Designing a nanobody against a SpoIIAA-like protein

A phenylalanine, set beside another on a helix, gives this site its greasy character. It belongs to our target, a SpoIIAA-like protein from Sediminitomix flava, and the binder is a nanobody. All structures and binding effects here are computed, not measured.

Target sequence: MMSETMEVLKNKYCSLFHNKETETLDCIWNSQSYYMPEDEFKRFLLQVVDISTQEDANYIFCDNREFLFTMDDHFHQWHDINVAIPLSQNMRKMAFVQSPDFFTQVSVEQIFEEDHGKNMPVRHFEDSEEAKAWLLQN

Starting nanobody: DVQLVESGGGLVQPGGSLRLSCAASESISGWSPMAWYRQGPGEQRELVAVITNDGRKGYADSVKGRFTISRDNAKNMVYLLMSNLRPEDTAVYYCNRFYRGPWGQGTQVTVSS

Folding the sequences together gives this model.
Amino acid sequence: MMSETMEVLKNKYCSLFHNKETETLDCIWNSQSYYMPEDEFKRFLLQVVDISTQEDANYIFCDNREFLFTMDDHFHQWHDINVAIPLSQNMRKMAFVQSPDFFTQVSVEQIFEEDHGKNMPVRHFEDSEEAKAWLLQN
Amino acid sequence: DVQLVESGGGLVQPGGSLRLSCAASESISGWSPMAWYRQGPGEQRELVAVITNDGRKGYADSVKGRFTISRDNAKNMVYLLMSNLRPEDTAVYYCNRFYRGPWGQGTQVTVSS
């Protein structure tokens, strides 16, 4: 356990932790995400935006190894406006550990490569240690 | 302003093969993922296959081992080679940028004896 890491949000599908020393939010998904209603996902993402602003968090680490939520074409538009743009105001880097579901992983990659999210440094990793190392370097 | 035109559908017997084509009105070399979807009678449109610009491919479980997606960026074409077709593959097939509109008219595939 990292010192000064606090769980700031938890629901049936994920936990969000904040480390004030590194200014990092860790989002850890579990396999219940397969059953997650879209409105629950939207609500969670809006809370991440709010928390990132309130806590001046500059980095997000997202562990998608158990993330299985299926995104549709209308979700991308909503996400760009309500999540990607607001996050870009405060985030310096985001690191993702890849989902094992190919369609899920491609959709996650696409969200930040097109439209308003394309200038935010985002990287995808197979290994969580590499993701953390990149996220926290300098 | 982007048009995608699907073709190559038709009536085929179970176990048969078809190759679907998707012609894009603009260069697709700058687009990362292209996808095929299908919609059966009274059903929601479902994702069938995805191909990224760097050549990674993924398939719905129902078609793995039978369908192959490919792209030819020089010709602005995306293809779906369908083998060992089954009656449950009957649908209108659409190509699109992954998670983007607009949609074309699609091409009908009917698998029937």

Residues are numbered sequentially along each chain, without antibody numbering. That phenylalanine is the target's Phe103, which initially meets the binder's Leu47, Val50 and Phe98. Each candidate is built from, and compared with, the best design so far.

1. Gly58Val is predicted to weaken binding sharply. The binder's Gly58, in CDR2, only grazes the target's Phe102 and Phe103, and with valine no reliable complex emerges. Glycine may allow a close approach or a backbone shape that valine cannot.

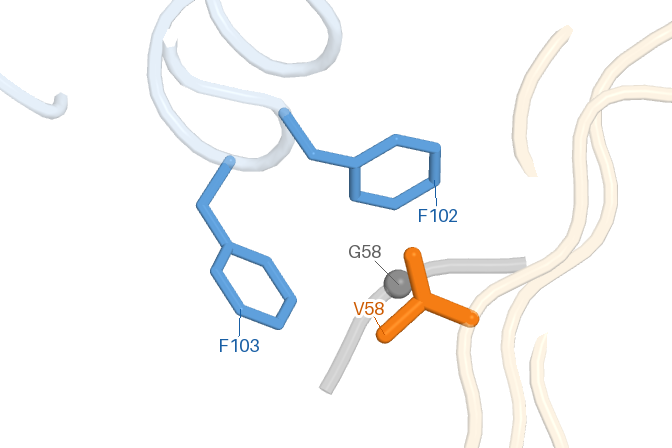
Gly58Val near Phe102 and Phe103, with the old side chain gray, the new one orange and target residues blue. These views use one predicted model apiece and draw its polar contacts as dashes; the text follows the consensus of the predictions, so the two can differ.

2. With Arg56Ile + Gly58Trp, predicted affinity falls steeply. Arg56, also in CDR2, lies against the target's Phe102 and forms a salt bridge with Glu109. Isoleucine cannot pair with that charge, and tryptophan adds bulk nearby. The binder's placement becomes uncertain, and either replacement could be responsible.

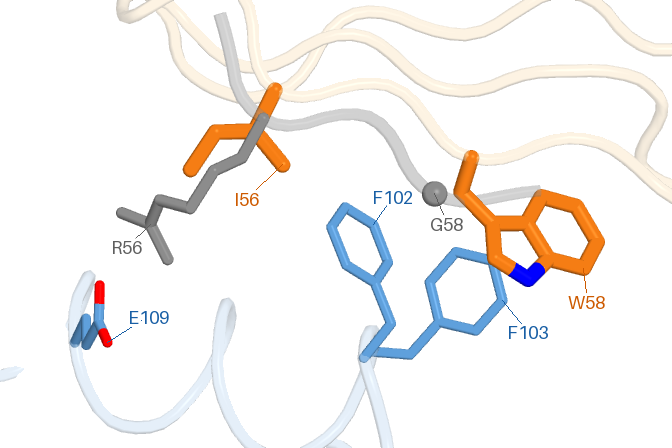
Arg56Ile + Gly58Trp with the target's Phe102, Phe103 and Glu109.

3. Gly58Ser + Phe98His comes out far behind in the prediction, with no dependable pose. In CDR3, Phe98 covers the target's Phe103, Val106 and Ser107. The more polar histidine may suit that patch poorly, but its effect cannot be separated from the loss of glycine.

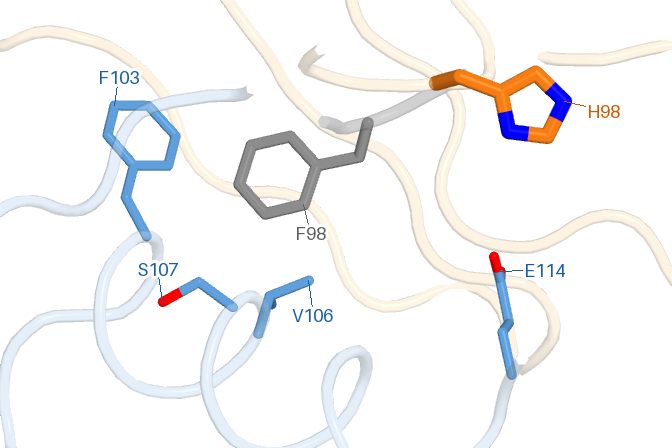
Phe98His, laid onto the earlier design's pose, with the target's Phe103, Val106, Ser107 and Glu114.

4. Val50Trp is expected to be a much weaker binder. CDR2's Val50 nestles against the target's Phe102 and Phe103, and the tryptophan version finds no convincing fit. Both side chains are hydrophobic, so size is the likelier problem.

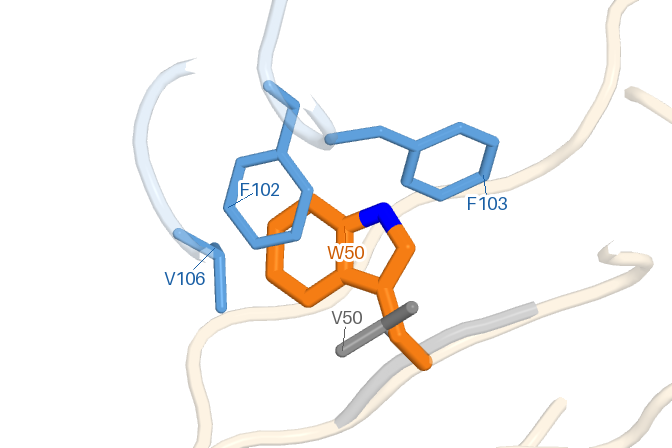
Val50Trp, laid onto the earlier design's pose, with the target's Phe102, Phe103 and Val106.

5. Phe98Val is inferior by the score, and its pose is uncertain. Valine keeps the position nonpolar but probably cannot span the target's Phe103, Val106 and Ser107 as the ring does. The starting design remains the best so far.

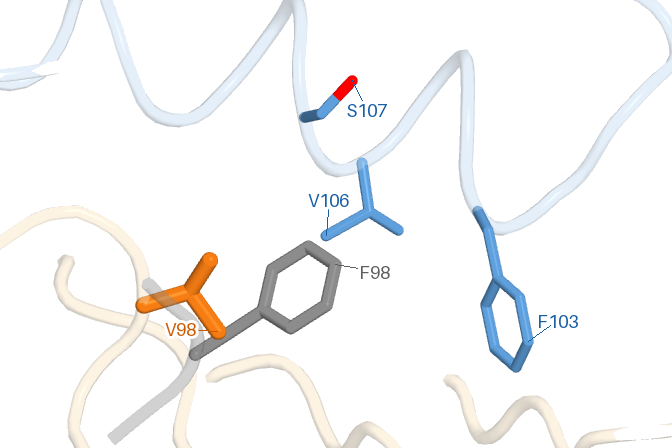
Phe98Val beside the target's Phe103, Val106 and Ser107.

6. Ser32Gly + Tyr99Leu is predicted to strengthen binding. CDR1's Ser32 only brushes the target's Glu113, and glycine makes no lasting contact. In CDR3, Tyr99 hydrogen-bonds to the backbone of the target's Met71 and touches Met71, Asp72, His76 and Ser107. Leucine keeps the contacts with Met71 and Ser107. A smaller side chain may settle more easily here, though the shrinking contacts do not explain the gain. Both replacements are carried forward.

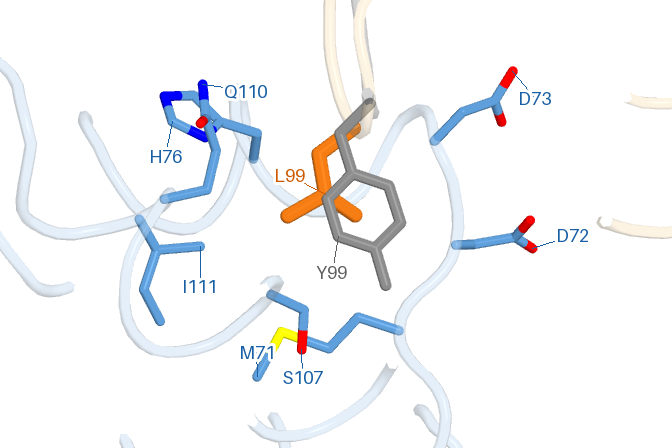
Tyr99Leu among target residues including Met71, Asp72, His76 and Ser107.

7. For Arg56Tyr + Leu99Arg, predicted affinity drops a long way, and the complex is poorly defined. Tyrosine cannot make Arg56's salt bridge with the target's Glu109, while arginine brings charge to where leucine meets Met71. Either change could account for the drop.

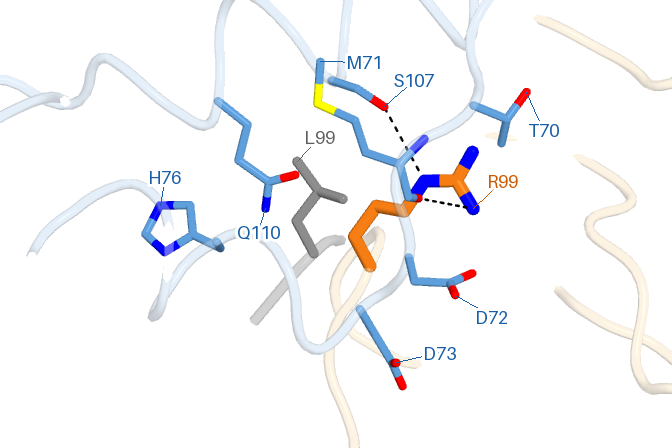
Leu99Arg with the target's Met71, Asp72, His76 and Ser107.

8. Gly58His comes out well behind in the prediction. A ring beside the target's Phe102 and Phe103 could stack in principle, yet no trustworthy pose results. Like valine, histidine is tested alone, which points to glycine itself mattering.

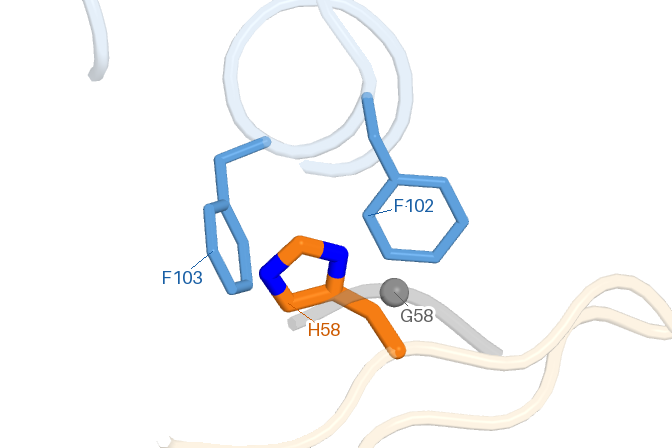
Gly58His next to the target's Phe102 and Phe103.

9. Gly32Lys + Gly58Pro is expected to bind far more weakly, and it has no settled placement. The binder's Gly32 has no steady partner, while Gly58 skims the target's phenylalanine pair. Proline's rigid backbone is a plausible cause, leaving lysine's effect unknown.

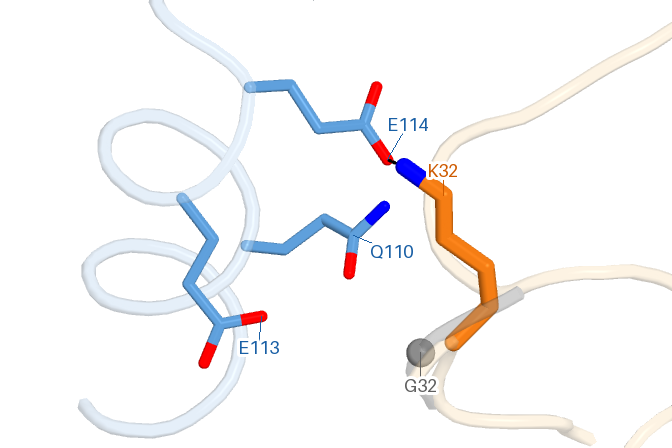
Gly32Lys near the target's Gln110, Glu113 and Glu114.

10. With Pro33Ala + Arg100Tyr, predicted affinity rises. CDR1's Pro33 rests on the target's Val106 and Gln110, whereas alanine, which has the backbone NH that proline lacks, makes a backbone hydrogen bond to Gln110. CDR3's Arg100 by now just leans on the target's His76, and tyrosine keeps that contact while adding a hydrogen bond. The binder's Trp31 and Phe98 also engage Gln110, and its Arg45 pairs with Asp73, although Val50 leaves Phe102. The richer polar network probably helps, and the two replacements are kept together.

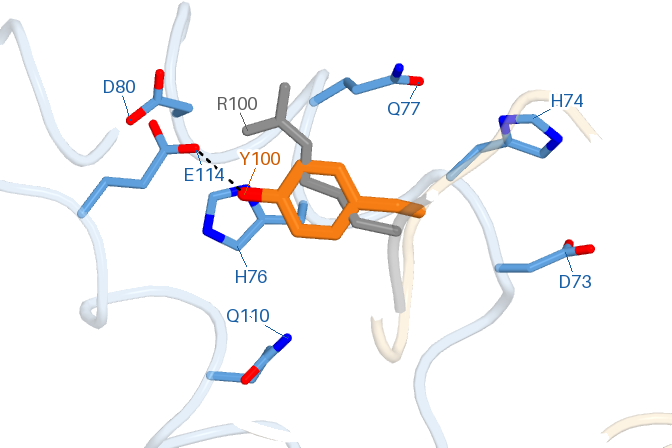
Arg100Tyr with target residues including Asp73, His76, Gln110 and Glu114.

11. Pro102Arg is superior by the score. The binder's Pro102, at the end of CDR3, hardly reaches the target's His74, and arginine has no stable contact at all. Instead, the backbones of the binder's Tyr100 and Gly101 now bond to that of the target's Asp73, and framework Tyr37 presses against it. Hydrogen bonds from Leu99 to His74 and from Trp103 to Asp73 disappear. The benefit seems indirect, perhaps because removing proline lets the loop resettle. This becomes the best design so far.

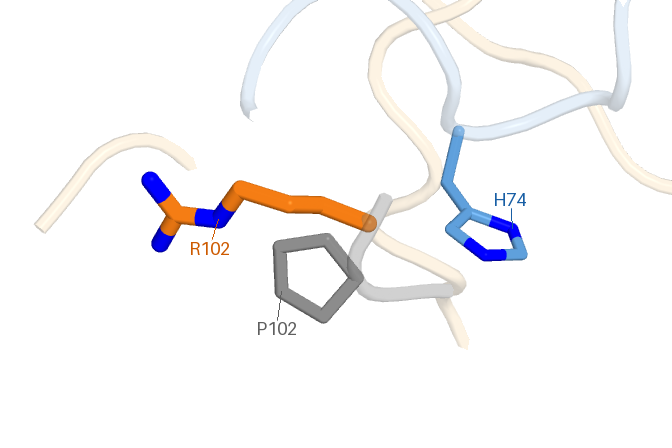
Pro102Arg near the target's His74.

12. Trp31Arg + Gly58Arg is predicted to weaken binding greatly. In CDR1, position 31 loses its backbone hydrogen bond to the target's Gln110. Arg58 does lie against Phe102 and Phe103, but the binder's Tyr37, Phe98 and Leu99 lose contacts with Asp73, Gln110 and Phe75, respectively. Accommodating a side chain at 58 may shift the whole binder, though Arg31 could contribute too.

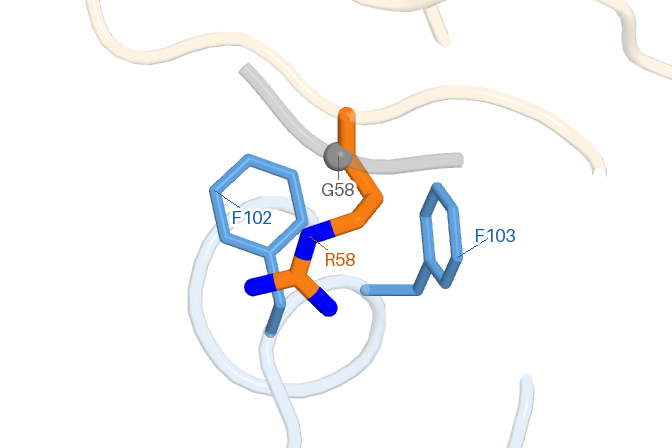
Gly58Arg with the target's Phe102 and Phe103.

13. Val50Gln + Tyr100Ser comes out behind in the prediction. Glutamine extends position 50's reach from the target's Phe103 to Phe102 and Val106, but puts a polar group on a greasy surface. Serine preserves the backbone bond to Asp73 while giving up tyrosine's hydrogen bonds to His76 and Glu114 and its packing against His76 and Gln110. Both changes plausibly cost something.

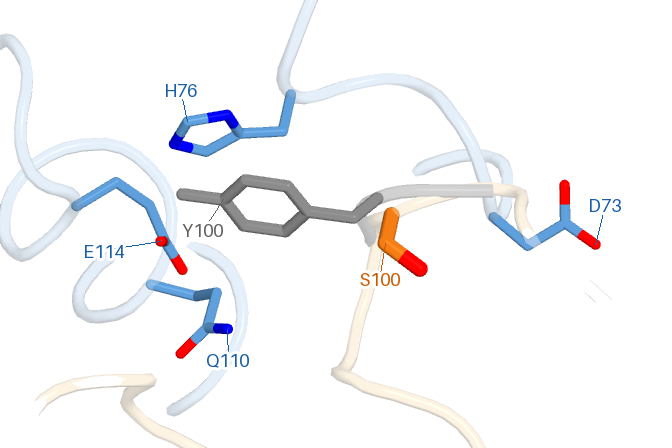
Tyr100Ser with the target's Asp73, His76, Gln110 and Glu114.

14. Tyr59Phe + Leu99Phe is far inferior by the score. CDR2's position 59 only skirts the target's Phe103 with either ring. Phe99 spreads onto Asp72 and Ile111, but lacks leucine's backbone bonds to Phe75 and His76, and the binder's Tyr100 loses its backbone bond to Asp73. The larger ring may pry the loops apart, although the missing hydroxyl at 59 could also matter.

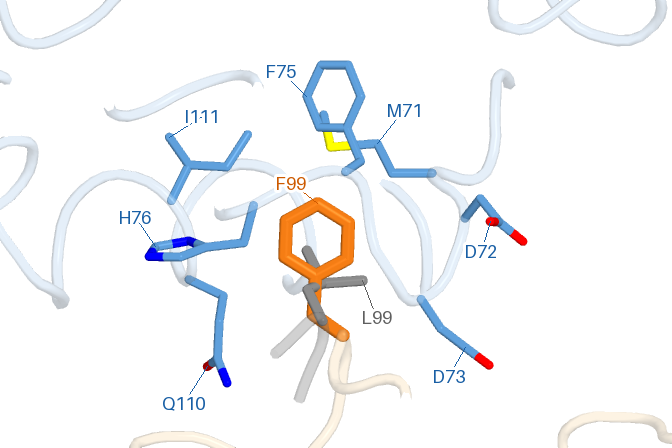
Leu99Phe among the target's Met71, Asp72, Phe75, His76 and Ile111.

15. Leu99Arg + Tyr100Arg is expected to be a far weaker binder. Arg99 hydrogen-bonds to the backbone of the target's Met71, and Arg100 forms a salt bridge with Asp80. However, CDR3's backbone bonds to Asp73, Phe75 and His76 vanish, as do tyrosine's hydrogen bonds. The new polar contacts apparently cannot make up for that close fit.

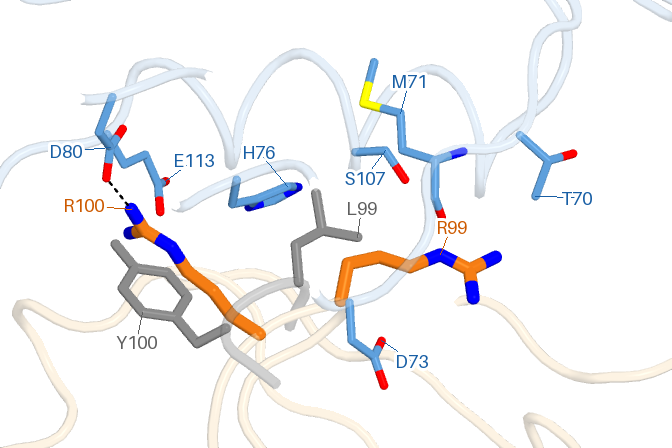
Leu99Arg + Tyr100Arg with the target's Met71, Asp73, His76 and Asp80.

The best design overall is candidate 11, which carries Ser32Gly + Pro33Ala + Tyr99Leu + Arg100Tyr + Pro102Arg. It comes out far ahead of the start in the prediction, with a confidently modelled interface.

Final nanobody: DVQLVESGGGLVQPGGSLRLSCAASESISGWGAMAWYRQGPGEQRELVAVITNDGRKGYADSVKGRFTISRDNAKNMVYLLMSNLRPEDTAVYYCNRFLYGRWGQGTQVTVSS

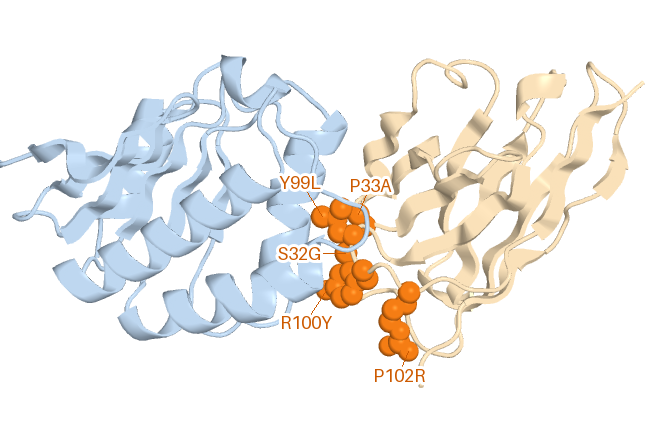
The final complex, with the target pale blue, the binder pale orange and side chains that differ from the start as orange spheres.

So what does this target want? Over its Phe102, Phe103 and Val106, the predictions favor well-sized nonpolar side chains: the binder's Leu47, a compact Val50 and an aromatic Phe98, with glycine left at 58. They favor leucine at 99 against the target's Met71, and tyrosine at 100 to reach His76 and Glu114, although neither was tested alone.

The favored design also offers backbone hydrogen bonds, from CDR1 to the target's Gln110 and from CDR3 to Asp73, Phe75 and His76, with no proline at binder positions 33 or 102. The binder's Arg45, Arg56 and Arg97 pair with Asp73, Glu109 and Glu114. The predictions argue against replacing Gly58, putting tryptophan at 50 or shrinking Phe98 and, less directly, against losing Arg56 or placing arginine or a large ring at 99.